# Editing a nanobody against an archaeal PRC-barrel protein

The nanobody covered a patch of strands and loops on its target, an archaeal PRC-barrel domain-containing protein. That surface mixed isoleucines and tyrosines with asparagines and aspartates.

Target sequence: MRAELTSLFGLNIYTNNGVYVGKLQDLVIDVEEQKVTGLAVSDINRELFDISSRGIIIPYRWVITAADIIIIRDVIQRYKKRKED

Starting nanobody: EVQLVESGGGLVQPGGSLTLSCAASGFTVSDYHNAWYRQAPGKKRELVAGIARSGRTEYMDSVKGRFTISRDNAKNSVYLQMNSLRAEDTAVYYCAALPGTGPPPKDYWGQGTLVTVSS

The predicted pose of the binder on its target:
């Protein structure tokens, strides 16, 4: 897929289940391979991510589409241990 | 008041057709990425079709060629034309309006309309 990088920054990211993930802040590239390898995501949905960091890195291979929103595969385990029976 | 209201669901035989409608009130639907999702019993909700603010459309592989998403800006509405329906299309269908930017996003979802494909 080919897209203008400036059109992607700031876009909201959703899973293909429609769950909000966060906002695209930056891209991670492998300079030697000259390819995008990841998405640096800010404003993350704290219901999905029980972490103290302000952002996460999502592998680029999870991206399904990038247009006026970004949609990623539903491979994020939403884990917040609430109760074990 | 802001809402999306789906309609057009019902019982249909395999091979049949239905048109789902999604009427928006309290906001301009074309300012958002619009999408139809569906959730079958015991399954996770999944994207069916989307239409960008530009008008670019996308479809899940299993519905390509059978379903068509469209938007009528004058009626502030989004549609899903479903043709050649199959039993696996049975689900509750949800309309969504997803903002492209803005944290945290203010997205809108309808309550859903049931589509049952059964002989």
């Amino acid at each position: 897929m080919r897209a203008e990088l400036t059109s992607l920054f700031g876009l909201n990211i959703y899973t293909n289940n429609g769950v909000y993930v966060g906002k695209l802040q930056d891209l991670v590239i492998d300079v030697e391979e000259q390819k995008v390898t990841g998405l640096a995501v800010s404003d993350i949905n704290r219901e999905l991510f029980d972490i103290s960091s302000r952002g996460i890195i999502i592998p680029y291979r999870w991206v399904i589409t990038a247009a006026d929103i970004i949609i990623i595969r539903d491979v994020i385990q939403r884990y917040k241990k609430r109760k074990e029976d | 008041e802001v809402q999306l209201v789906e309609s057009g669901g019902g019982l249909v035989q395999p091979g049949g057709s239905l048109t789902l409608s999604c009427a928006a009130s309290g906001f301009t639907v074309s300012d958002y990425h619009n999408a139809w999702y569906r959730q079958a019993p015991g399954k996770k909700r999944e994207l069916v079709a989307g239409i960008a603010r530009s008008g670019r459309t996308e479809y899940m592989d299993s519905v390509k060629g059978r379903f068509t998403i469209s938007r009528d800006n004058a009626k502030n509405s989004v549609y899903l034309q479903m043709n050649s329906l199959r039993a696996e299309d049975t689900a509750v269908y949800y309309c969504a309006a997803l903002p492209g930017t803005g944290p945290p996003p203010k997205d809108y979802w309808g309550q859903g309309t049931l589509v049952t494909v059964s002989s």

Every structure and binding outcome here came from computation, not experiment. Residues are numbered sequentially along each chain, without an antibody scheme, and belong to the nanobody unless marked as the target's. Each candidate was made from the baseline, the best design up to that point.

## CDR3 and the neighbouring CDR2

The first candidate combined R53Y and L98I. R53 in CDR2 had made a salt bridge and a backbone hydrogen bond with target D68, while L98 in CDR3 lay against target Y14 and I69. The prediction was that this variant may well bind less tightly than the baseline, and it was dropped. I98 kept the same neighbours, D107 gained a hydrogen bond to target Y14, and Y53 kept the backbone bond. The lost salt bridge was the likely cost, though neither edit was tested alone.

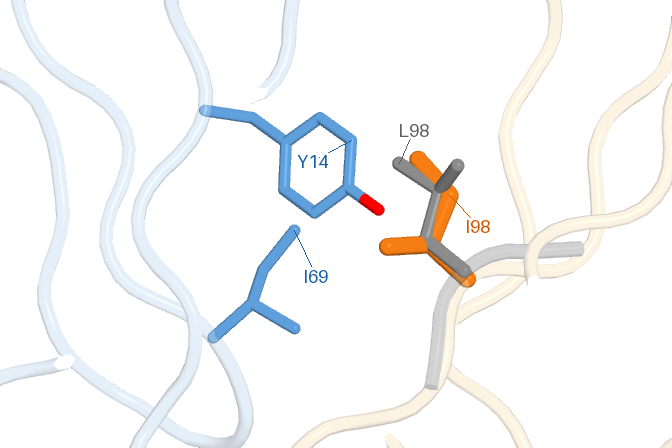
L98I beside target Y14 and I69, with the old side chain gray, the new one orange and target residues blue. Dashes in these pictures mark polar contacts in a single prediction; a bond that most other predictions lack is treated as absent in the text.

P99S and G100T changed CDR3 residues that had hydrogen-bonded to target N12 through their backbones. Predicted binding improved, and both edits entered the baseline. S99 added hydrogen bonds to target N12 and Y14, T100 settled against target D68 and I69, and D107 again engaged target Y14. Together, the edits probably filled out the interface while preserving its backbone pairing.

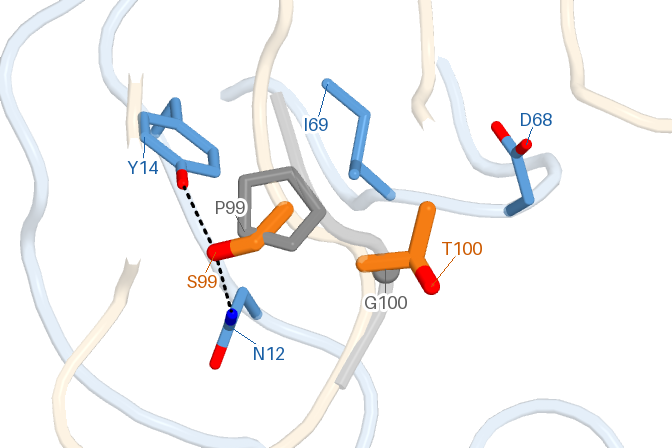
G100T and P99S with target N12, Y14, D68 and I69.

P103S replaced a CDR3 proline that had rested on target D43. The calculation flagged it as probably tighter than the baseline, and it was kept. S103 hydrogen-bonded to that aspartate, and the G102 backbone gained a bond to target N12. A hydroxyl can donate to a carboxylate as proline cannot, which plausibly explained the gain.

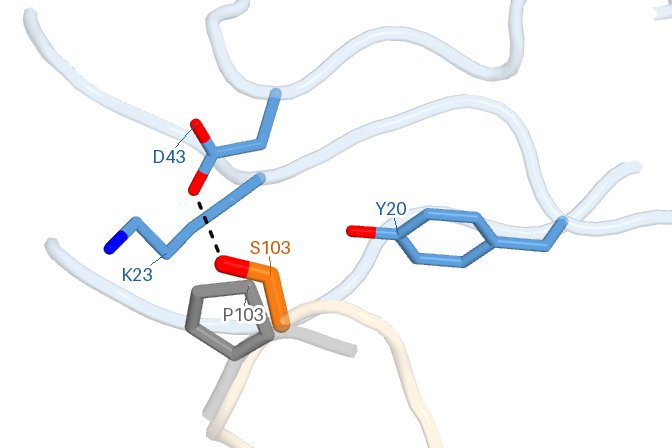
P103S with target Y20, K23 and D43.

## Around target D68 and I69

H33Y altered a CDR1 histidine that had hydrogen-bonded to target D68 and touched both it and target I69. According to the structural model, the edit decreased binding, so H33 stayed. Tyrosine reached target I71 but gave up the hydrogen bond, apparently a poor trade in this baseline.

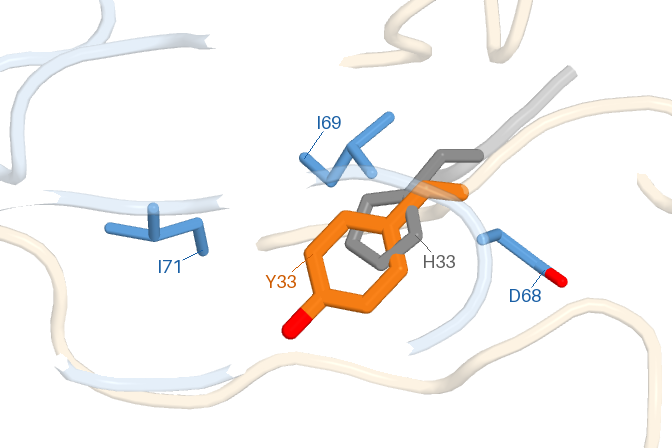
H33Y with target D68, I69 and I71.

A52E lengthened a CDR2 residue that had only grazed target A67 and D68. With the edit in place, the nanobody was expected to bind about as before, and the baseline stood. E52 made fuller contact with both residues, but repulsion from the negative charge of target D68 may have cancelled the benefit.

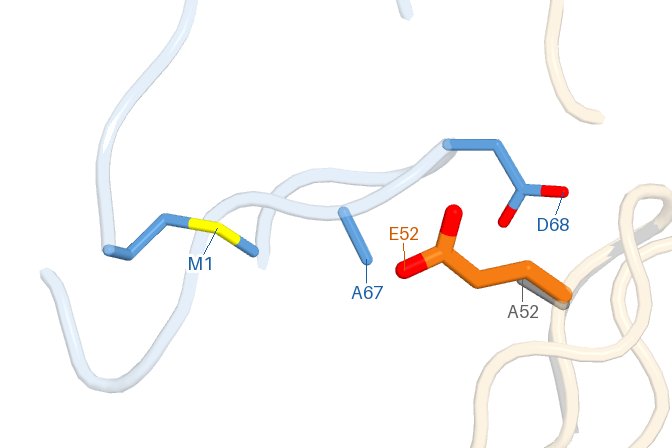
A52E with target M1, A67 and D68.

The next candidate paired H33Y with A52E, replacing both the histidine bonded to target D68 and the alanine near it. By the calculation, this variant may well bind less tightly than the baseline, and it was set aside. The hydrogen bond disappeared and E52 again brought like charges together, suggesting that the glutamate offered no compensation.

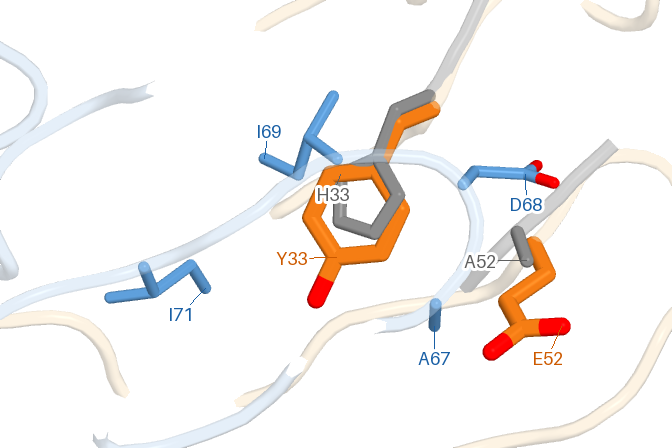
H33Y and A52E with target A67, D68, I69 and I71.

H33F, A52F, R56S and L98R came together. H33 had bonded to target D68, A52 had brushed the same loop, R56 had touched target M1, and L98 had leaned on target Y14. Modelled binding deteriorated, and none was kept. F33 met target I69 and I71, F52 covered target A67 and D68, and R98 bonded to the backbone of target G18. These gains were perhaps outweighed by losing the H33 bond, the R56 contact and a backbone bond from R45 to target N17.

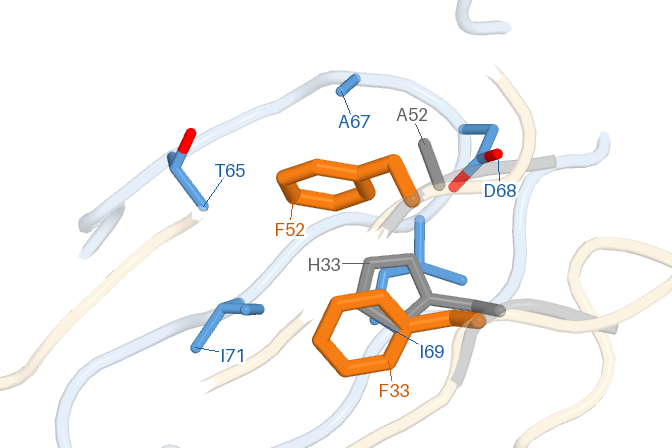
H33F and A52F with target T65, A67, D68, I69 and I71.

Another candidate carried A52R, E58H, L98I and T100N. A52 had sat near target A67 and D68, E58 had bonded to target T65, L98 had touched target Y14, and T100 had contacted target N12, D68 and I69. It was flagged as probably far looser than the baseline and discarded. The model could not place the nanobody reliably, leaving no contacts to explain the loss.

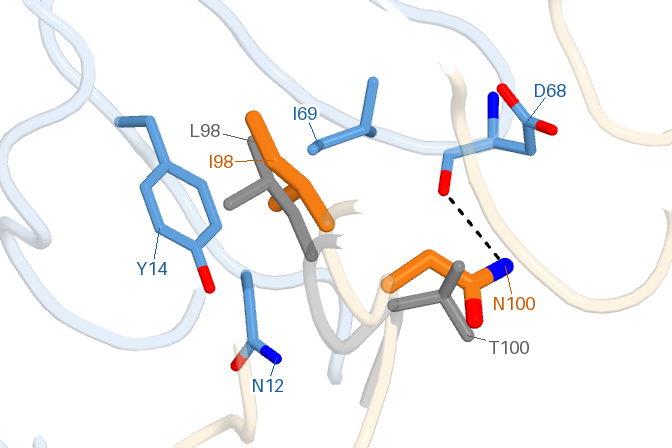
T100N and L98I with target N12, Y14, D68 and I69.

V29F and H33F both lay in CDR1, where V29 had made no lasting target contact and H33 had bonded to target D68. In the model, the pair decreased binding and was not retained. F29 also made no lasting contact, while F33 rested on target D68 and I69. The missing hydrogen bond was a plausible cause, although F29 could have affected the loop's shape.

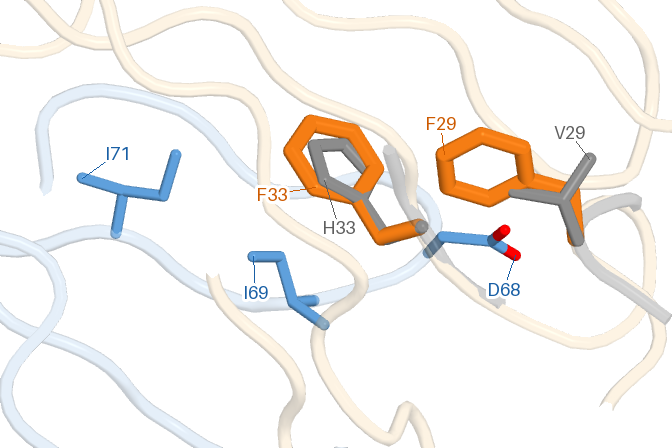
H33F and V29F with target D68, I69 and I71.

## The strands bearing target Y14, I64 and I71

H33Y, E58F, S99D and D107N changed residues that had all made hydrogen bonds: H33 to target D68, E58 to target T65, the S99 backbone to target N12 and Y14, and D107 to target Y14. Once these edits were made, the nanobody was predicted to bind more tightly, and it became the baseline.

Y33 lay against target I69 and I71, F58 covered target I64 and T65, and framework L47 gained contact with target I71. D99 and N107 preserved their predecessors' bonds, while the T101 backbone switched from target N12 to target K23. The rings may have formed a shared hydrophobic patch, which would explain why tyrosine was acceptable here after faring poorly alone. No single edit could be credited.

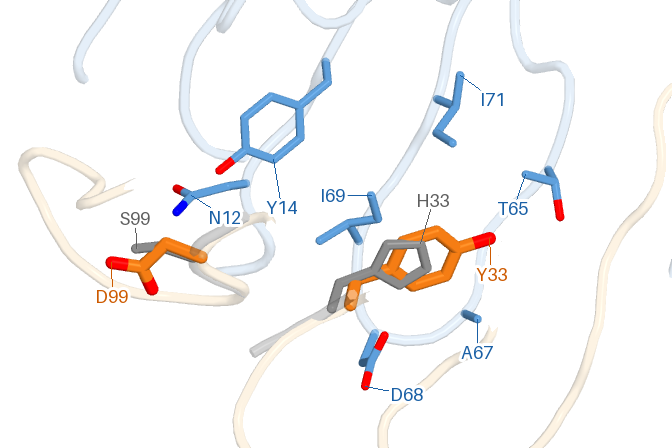
H33Y and S99D with target N12, Y14, T65, A67, D68, I69 and I71.

Y33F removed the hydroxyl from the ring resting on target I69 and I71. Taken alone, the edit gave a variant predicted to bind about as tightly as the baseline, so Y33 remained. Phenylalanine kept both contacts, suggesting that the ring did the work.

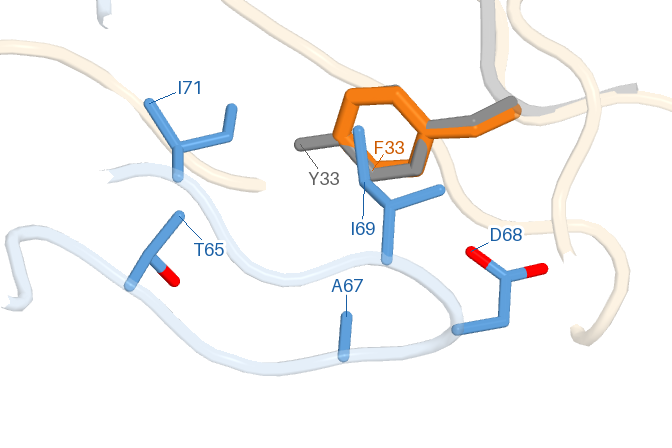
Y33F with target T65, A67, D68, I69 and I71.

N107E changed a CDR3 residue that had both touched and hydrogen-bonded to target Y14. Computed binding deteriorated, and N107 stayed. Glutamate kept the contact but lost the bond. Because aspartate had also made that bond, extra length was a likelier problem than charge.

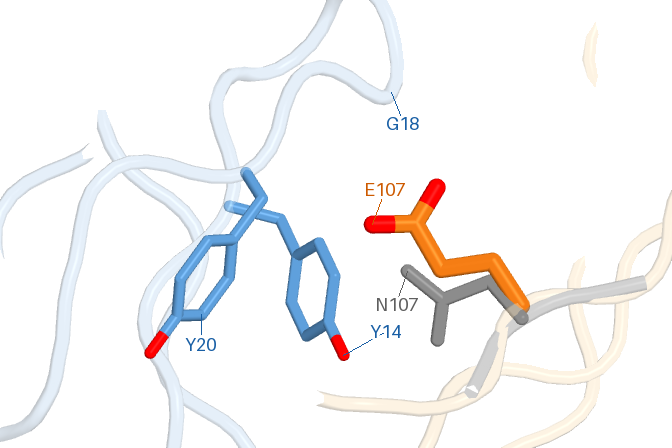
N107E with target Y14, G18 and Y20.

F58P replaced the CDR2 ring lying across target I64 and T65. The prediction marked it as probably looser than the baseline, and it was rejected. Proline made no stable target contact, and L47 lost its packing against target N16 and I71. Phenylalanine therefore seemed to support its neighbour too, though proline might also have distorted the backbone.

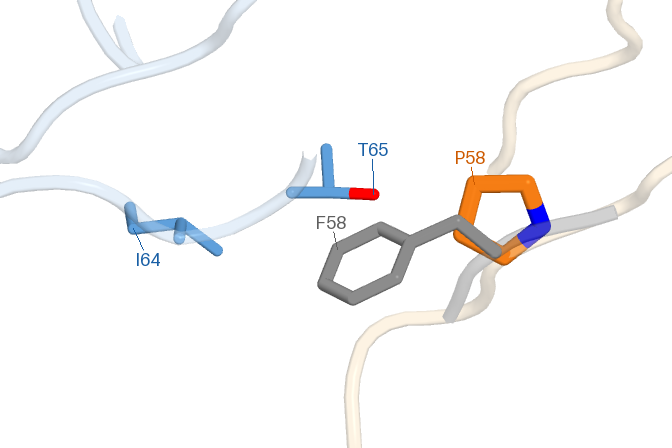
F58P with target I64 and T65.

## The turn from target A66 to I69

Y33N put a small amide in place of the ring on target I69 and I71. According to the structural model, this greatly decreased binding, and the baseline was unchanged. N33 still touched target I69 and bonded to the backbone of target D68, but no longer reached target I71. S54 gained a bond to target D68, while R53 lost its salt bridge and other contacts there. The new polar bonds apparently could not replace the ring and the arginine's grip.

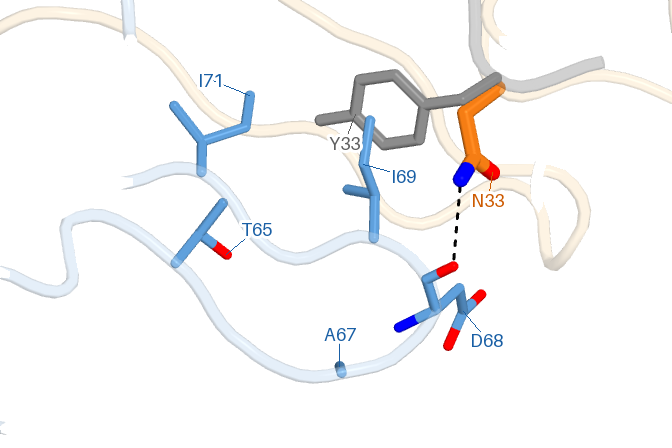
Y33N with target T65, A67, D68, I69 and I71.

Y33D and D99E changed that same ring along with the residue whose backbone had bonded to target N12 and Y14. With both in place, the nanobody was expected to bind far more loosely, and neither was kept. No dependable complex emerged to show why. A carboxylate beside the target's isoleucines and its acidic D68 could be costly, but that edit was not isolated.

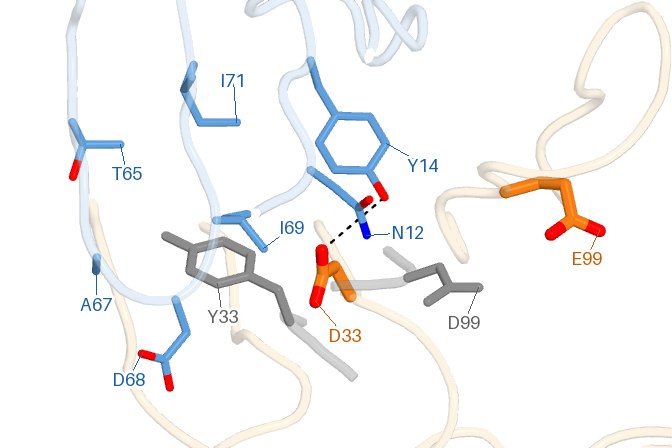
Y33D and D99E with target N12, Y14, T65, A67, D68, I69 and I71.

R56V shortened a CDR2 arginine that had only skimmed target A66. The modelling suggested this variant may well bind as tightly as the baseline, which kept R56. Valine made no persistent target contact, so the position probably contributed little.

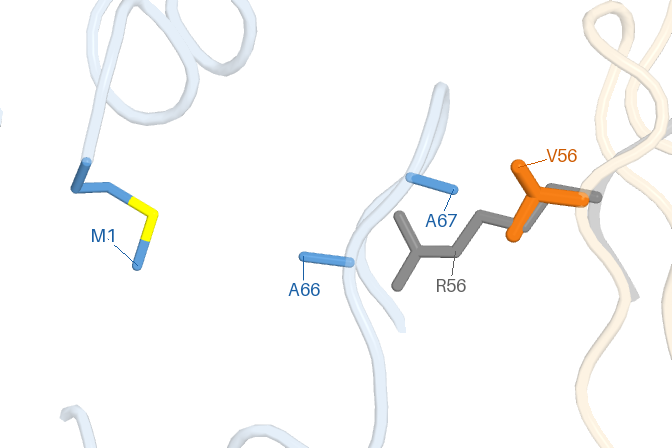
R56V with target M1, A66 and A67.

## The whole interface

The best design carried H33Y, E58F, P99D (by way of serine), G100T, P103S and D107N. It was predicted to bind far better than the start, with a confidently modelled interface.

Final nanobody: EVQLVESGGGLVQPGGSLTLSCAASGFTVSDYYNAWYRQAPGKKRELVAGIARSGRTFYMDSVKGRFTISRDNAKNSVYLQMNSLRAEDTAVYYCAALDTTGSPPKNYWGQGTLVTVSS

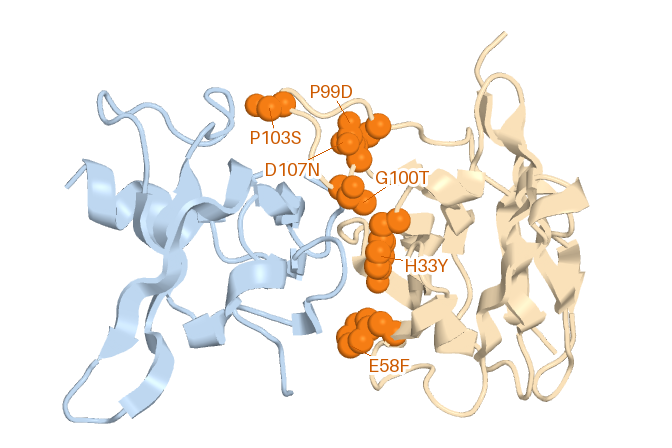
The final complex, with the target pale blue, the nanobody pale orange and side chains that differ from the start as orange spheres.

The predictions favor a CDR3 whose backbone bonds to target N12 and Y14, with threonine at 100 against target D68 and I69. They also favor short hydrogen-bonding side chains at 103 and 107, facing target D43 and Y14 respectively. Framework Y37, K44, R45, L47 and W109 held the target's N16–G18 loop and its D74 in both the starting and final designs, but were never edited.

Over the target's isoleucines, the predictions favor tyrosine or phenylalanine at 33 together with phenylalanine at 58, a pairing seen only alongside D99 and N107. Outside that combination, histidine bonded to target D68 did better at 33. They favor keeping the R53 salt bridge, and avoiding small polar or acidic residues at 33, proline at 58 and glutamate at 107.